The target is a DUF3368 domain-containing protein from Nevskiales.

Target sequence: MLALDEACVVADTGPLLALARLDGLPWLAHAFNQVLIPESVWAETQFYPDRADAEQLRSSIPSDPRFEIRADVPAPTLDQLSLGLGERSAIGLALQTGARVLLDDRDARTVARGLGLKLVGTLGVLLLAKRHGQVGQVAPLLRKLRDSGYFLSEALIRETLRAAGET

Starting binder sequence: MSEEFDEFHARYLALREKHAGDPQKLAHLDFIHKIFLNQIIMGTADENLEEVARQAQREGKLPPDVDVARYTAKELSYRVLAELERQ

Predicted complex (target, then binder):
């Protein structure tokens, strides 16, 4: 499986926070072996430093060698796009490194795809975690994610569970 | 990503009802639903799309006259979806 054999992924802010809320940072590091976090993405995750997800990232990321906070790569052509700074930084670093990029935002994914980048989404990381035996069921994770404010429609939840073999 | 999936899925469901008596068109619908969902969830459908799509053509799960070498998974899915809406 090519996605399982990727050596490196660059994380965007939203998915990184989402996985932190699920205690799923080990799932990400297991799937890709090296997780790169642009400095701008790191700064965005720490904007509200007292939140539990921000604390989880601070307690986990610096001490785990599978995660690396990397200096932002200049990407002037991306600066003219209507994307957030974290998203532009993640795409820019992925272009430099050839890495896959972890993105959930529709507009950011469209830009990354137009640039030839390979993607993965937060839901994909959950399916990989089940495939690797790190979780028994995806269903409670999807509900926890939605309850924490991540927008997931009932249709997408249902089809994701079907793909996971849980319906 | 839910919004994009929901738009596609609503059209897919309508077409399954419209073409309920046509197993070949349902097979086409199910194939594009699979690759679209994979692209939304995993993001990996494009990595082997041409090979997967040509196999689908050989199996009758995709029209043989679609030029699969030029499209992303989403583009291919929307092309087949739109064609089935015209029929």
């Amino acid at each position: 499986m090519l996605a399982l054999d990727e050596a490196c992924v660059v994380a965007d802010t939203g998915p990184l926070l989402a996985l932190a809320r699920l205690d799923g940072l080990p799932w990400l590091a297991h799937a890709f072996n090296q997780v790169l976090i642009p400095e701008s993405v790191w700064a965005e995750t720490q904007f509200y430093p007292d939140r539990a997800d921000a604390e989880q990232l601070r307690s986990s990321i610096p001490s785990d060698p599978r995660f690396e906070i990397r200096a932002d790569v200049p990407a002037p052509t991306l600066d003219q796009l209507s994307l957030g700074l974290g998203e532009r930084s993640a795409i820019g670093l992925a272009l430099q490194t050839g890495a896959r990029v972890l993105l959930d935002d529709r507009d950011a994914r469209t830009v990354a795809r137009g640039l030839g980048l390979k993607l993965v989404g937060t839901l994909g990381v959950l399916l990989l975690a089940k495939r690797h035996g790190q979780v028994g069921q995806v269903a409670p994770l999807l509900r926890k994610l939605r309850d924490s404010g991540y927008f997931l429609s009932e249709a997408l939840i249902r089809e994701t569970l079907r793909a996971a073999g849980e319906t | 990503m839910s919004e994009e999936f929901d738009e596609f899925h609503a059209r897919y469901l309508a077409l399954r009802e419209k073409h309920a008596g046509d197993p070949q068109k349902l097979a086409h619908l199910d194939f594009i639903h699979k690759i679209f969902l994979n692209q939304i969830i995993m993001g990996t459908a494009d990595e082997n799309l041409e090979e997967v799509a040509r196999q689908a053509q050989r199996e009758g799960k995709l029209p043989p006259d679609v030029d699969v070498a030029r499209y992303t998974a989403k583009e291919l899915s929307y092309r087949v979806l739109a064609e089935l809406e015209r029929q």

Every structure and binding effect described here is a computed prediction, not a measurement.

## Mutant 1

Swapping glutamate 3 to methionine and glutamate 4 to arginine, in the binder's first helix, was predicted to make binding far worse, so neither was kept. The complex could not be modelled reliably. Glu3 had made no lasting contact, but Glu4 had rested against target Arg106, which might repel another arginine.

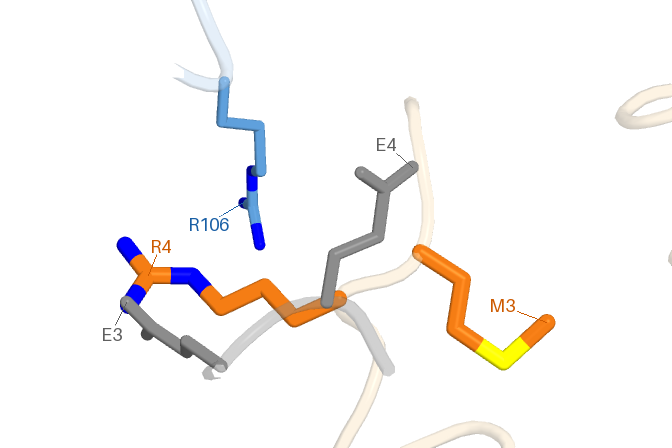
Binder Met3 and Arg4 overlaid on the earlier pose near target Arg106, with old side chains gray, new ones orange and target residues blue. Only one of the repeated predictions is pictured each time, with dashes for its possible hydrogen bonds; the text goes by what most predictions agree on, which may be fewer bonds.

## Mutant 2

Leucine 37 to isoleucine and isoleucine 41 to tyrosine, in the second helix, were expected to reduce affinity sharply and were dropped. No dependable binding arrangement emerged. Leu37 had touched target Glu159, while Ile41 had nestled against target Leu123, Leu127 and Thr160, perhaps too tight a space for tyrosine.

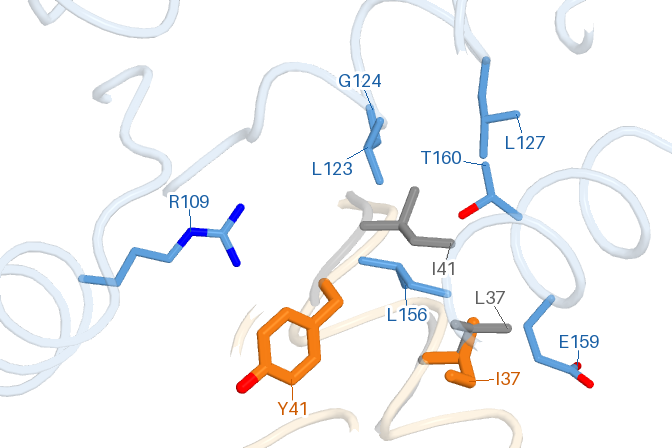
Binder Ile37 and Tyr41 overlaid on the earlier pose near target Leu123, Leu127 and Glu159.

## Mutant 3

With isoleucine 41 to threonine and glutamate 47 to aspartate, the binder was predicted to bind far worse, and the starting design stayed. Its placement became uncertain. Threonine probably offered the target's leucines too little nonpolar surface, and shortening loop residue Glu47 may have broken its salt bridge with target Arg100.

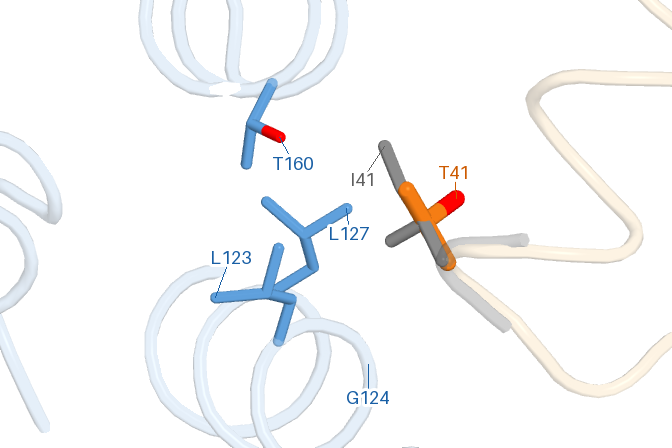
Binder Thr41 overlaid on the earlier pose near target Leu123, Leu127 and Thr160.

## Mutant 4

Leucine 49 to phenylalanine (third helix) and lysine 74 to glutamine (fourth helix) were expected to enhance affinity, giving the best design so far. Position 49 stayed off the interface, whereas Gln74 gained packing and a hydrogen bond with target Arg113. That arginine also traded its salt bridge from binder Asp46 to Glu4. Removing a positive charge nearby plausibly helped.

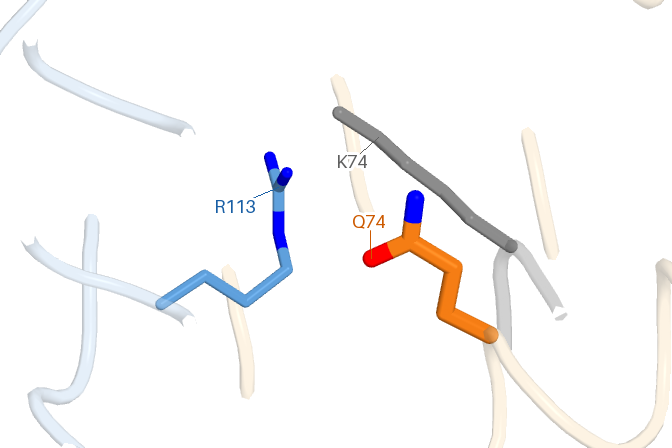
Binder Lys74 to glutamine, beside target Arg113.

## Mutant 5

Predicted binding worsened with methionine 1 to aspartate and serine 2 to aspartate at the binder's N-terminus; both were discarded. Met1 had packed against target Asp104, Arg109 and Leu123, but Asp1 kept only Asp104, a like charge that probably repelled it. Asp2 lost serine's hydrogen bond to the backbone of target Ser153.

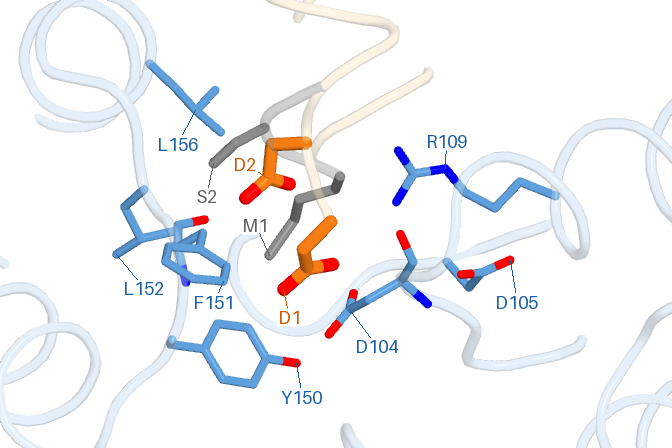
Binder Asp1 and Asp2 near target Asp104 and Leu156, with the old binder overlaid on the new pose.

## Mutant 6

Aspartate 6 to serine and isoleucine 40 to valine were expected to reduce affinity and were not retained. Ser6 still hydrogen-bonded to target Ser153, and the Val40 backbone reached target Arg113 as well as Arg109. However, the binder shifted and its Ile41 left target Leu123 and Leu127, a likely cost.

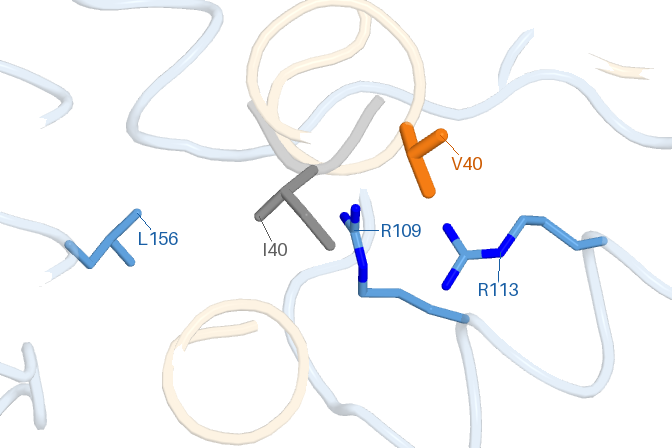
Binder Ile40 to valine, near target Arg109 and Arg113.

## Mutant 7

The mutant combining serine 2 to leucine, histidine 9 to leucine and methionine 42 to phenylalanine was predicted to bind worse and was set aside. As the binder moved, Phe42 exchanged methionine's packing on target Gly124 and Leu128 for Leu123, Leu127, Thr160 and Ala163. Leu2 lost its hydrogen bond to target Ser153, and Leu9 left target Glu159, only grazing Ala155. The added nonpolar bulk apparently did not repay the displaced contacts.

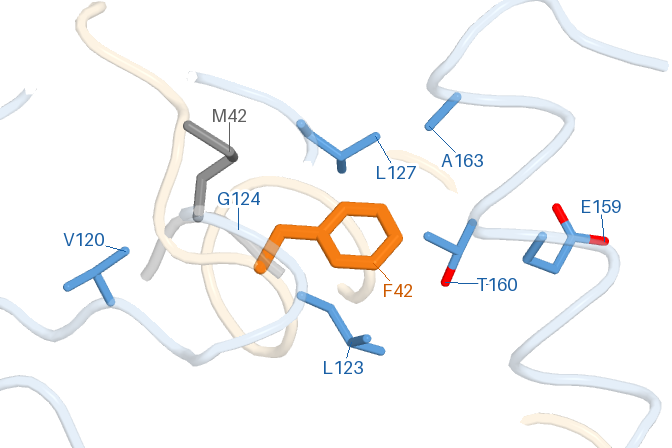
Binder Met42 to phenylalanine, near target Leu123, Leu127, Thr160 and Ala163.

## Mutant 8

A large drop in affinity was predicted for glutamate 4 to asparagine with glutamate 7 to lysine, so the best design so far stood. No trustworthy complex was obtained. Glu4 had formed salt bridges with target Arg109 and Arg113, and Glu7 with target Arg106. Neutralizing one acid and reversing the other probably spoiled the match to this positive surface.

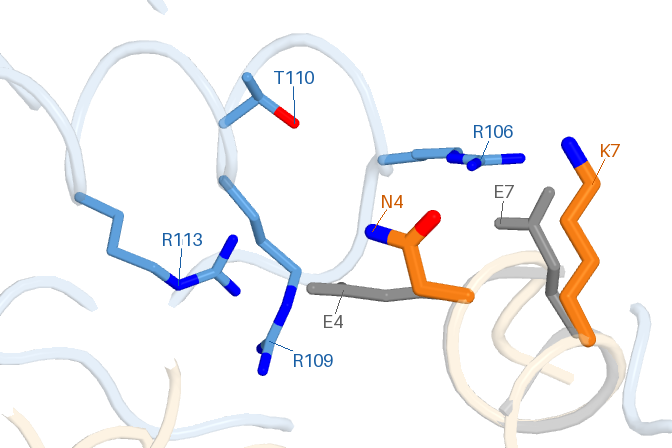
Binder Asn4 and Lys7 overlaid on the earlier pose near target Arg106, Arg109 and Arg113.

## Mutant 9

Serine 2 to alanine and alanine 45 to proline left predicted affinity about unchanged and were not adopted. Ala2 still touched target Phe151 without bonding to Ser153, suggesting that this hydrogen bond was dispensable. Loop position 45 had no persistent contact either way.

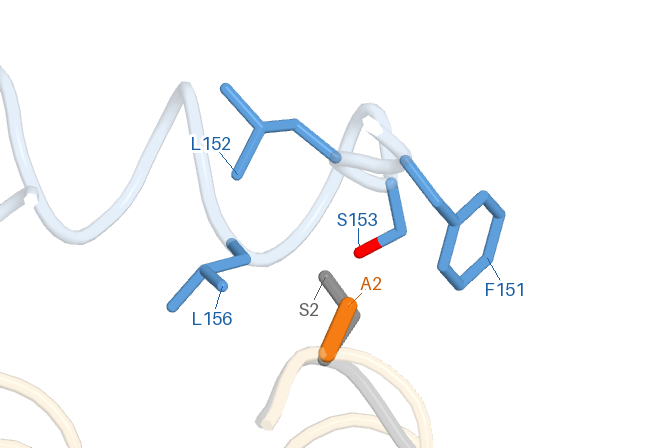
Binder Ser2 to alanine, near target Phe151 and Ser153.

## Mutant 10

Leucine 37 to alanine and glutamine 39 to tyrosine were expected to enhance affinity, and both were carried forward. The smaller Ala37 still touched target Glu159. Gln39 had used its backbone to bond with target Arg109; Tyr39 instead packed against and hydrogen-bonded to target Arg113. Aromatic rings suit arginine's flat, charged end, which may explain the gain.

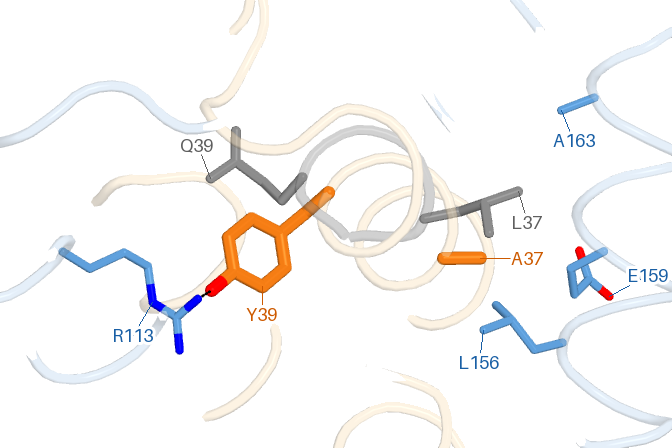
Binder Leu37 to alanine and Gln39 to tyrosine, near target Glu159 and Arg113.

## Mutant 11

With asparagine 38 to aspartate, threonine 44 to aspartate and alanine 69 to serine, the binder was predicted to bind better and became the best design so far. Previously unengaged, position 38 formed a salt bridge with target Arg162, although binder Lys34 now lay near that like charge. Loop residue Asp44 kept threonine's packing on target Lys118, adding a salt bridge to Arg100 and hydrogen bonds to the Leu119 backbone. Ser69 remained off the interface, so the acids probably drove the improvement.

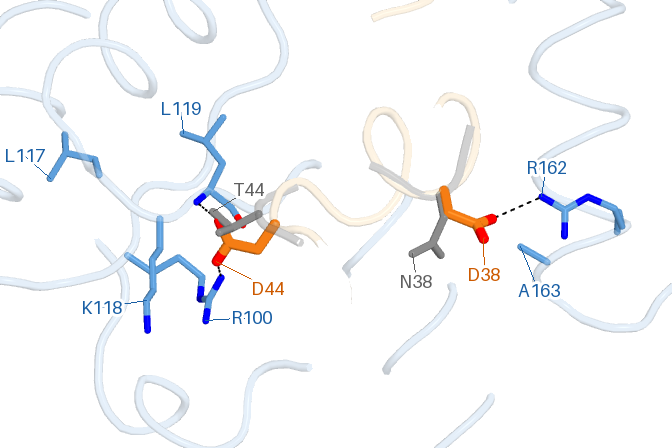
Binder Asn38 and Thr44 to aspartates, near target Arg162, Arg100, Lys118 and Leu119.

## Mutant 12

Serine 2 to threonine and glutamate 4 to lysine were expected to reduce affinity, and neither stayed. Thr2 remained hydrogen-bonded to the backbone of target Phe151 but not Ser153. Lys4 still touched target Arg106 but lost the salt bridge to Arg113, again suggesting that position 4 suited an acid.

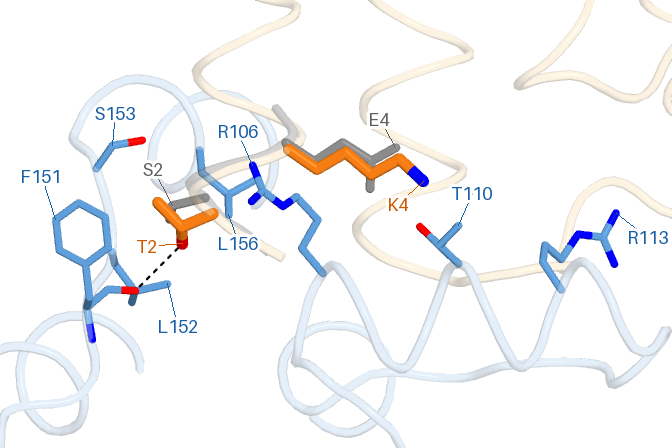
Binder Ser2 to threonine and Glu4 to lysine, near target Phe151, Arg106 and Arg113.

## Mutant 13

Aspartate 44 to leucine with glutamine 74 to leucine was predicted to bind worse and was dropped. Leu74 preserved the packing on target Arg113, though binder Tyr39 lost its hydrogen bond there. Leu44 gave up the contacts with target Arg100, Lys118 and Leu119, probably the larger cost, since its side chain offers neither charge nor hydrogen bonds.

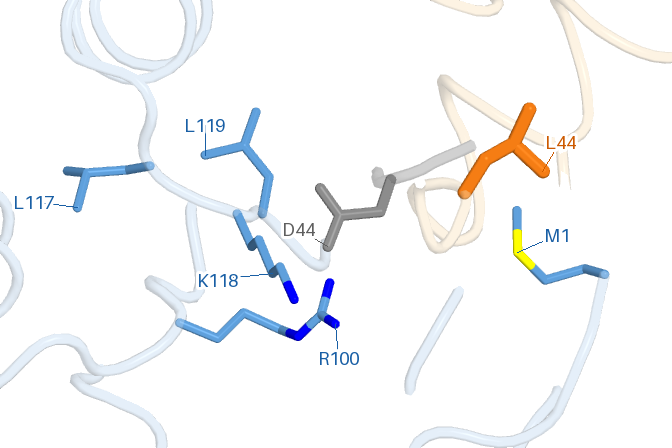
Binder Asp44 to leucine, near target Arg100, Lys118 and Leu119.

## Mutant 14

Predicted affinity was enhanced by glutamate 47 to aspartate and glutamine 74 to phenylalanine, and both were kept. Position 47 now had no stable contact with either side chain. Phe74 packed on target Arg113 as glutamine had, and binder Glu4 regained its salt bridge to target Arg109. The ring may suit arginine better, but the contacts did not settle the cause.

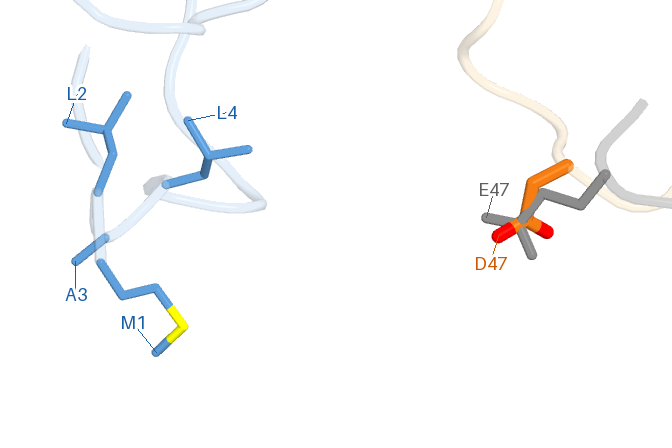
Binder Glu47 to aspartate, with target Met1, Leu2, Ala3 and Leu4.

## Mutant 15

Glutamate 7 to arginine and isoleucine 40 to methionine were expected to reduce affinity and were discarded. Met40 kept the backbone hydrogen bond to target Arg109, while binder Tyr39 lost its bond to target Arg113. Arg7 replaced a salt bridge to target Arg106 with neighboring like charges, the likelier problem.

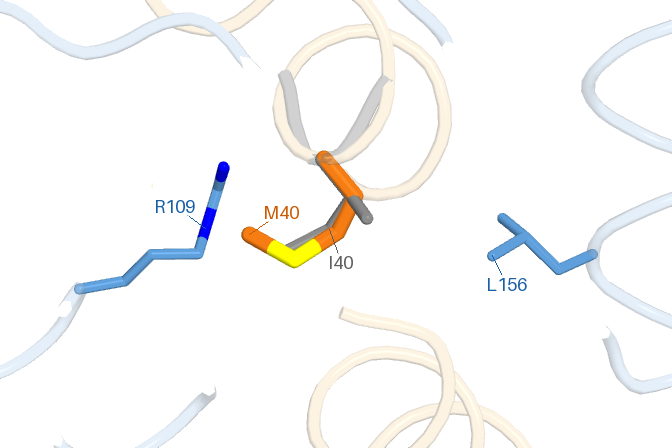
Binder Ile40 to methionine, near target Arg109 and Leu156.

## What the predictions favor

Mutant 14 was the best overall, predicted to bind far better than the start through a confidently modelled interface. It carried Ala37, Asp38, Tyr39, Asp44, Asp47, Phe49, Ser69 and Phe74.

Final binder sequence: MSEEFDEFHARYLALREKHAGDPQKLAHLDFIHKIFADYIIMGDADDNFEEVARQAQREGKLPPDVDVSRYTAFELSYRVLAELERQ

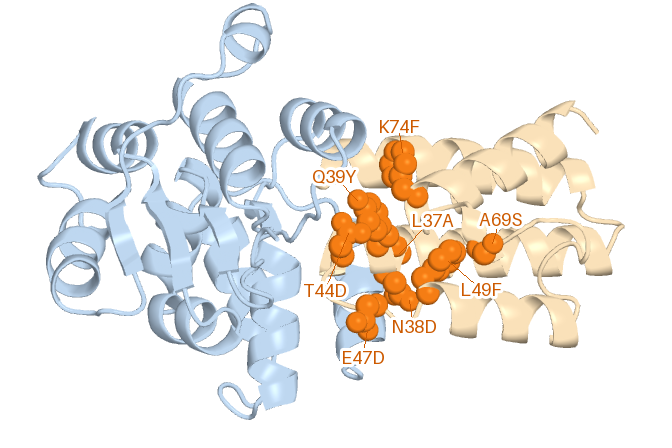
The final complex, with the target pale blue, the binder pale orange and side chains that differ from the start as orange spheres.

The predictions favored a nonpolar center: binder Ile41 and Met42 against the target's Leu123, Gly124, Leu127 and Leu128, supported by binder Met1 on target Leu123 and binder Phe5 on target Leu156. Around it, they favored binder acids at 4 and 7 facing target Arg106, Arg109 and Arg113, at 38 facing target Arg162, and at 44 beside target Arg100 and Leu119. Aromatic side chains at 39 and 74 suited target Arg113, and small ones sufficed at 2 and 37.

Because every mutant combined swaps, these preferences remain inferences. The predictions argued against positive charge at binder position 4 or 7, an acid at 1, leucine at 44, and replacing the side chains at 40, 41 or 42.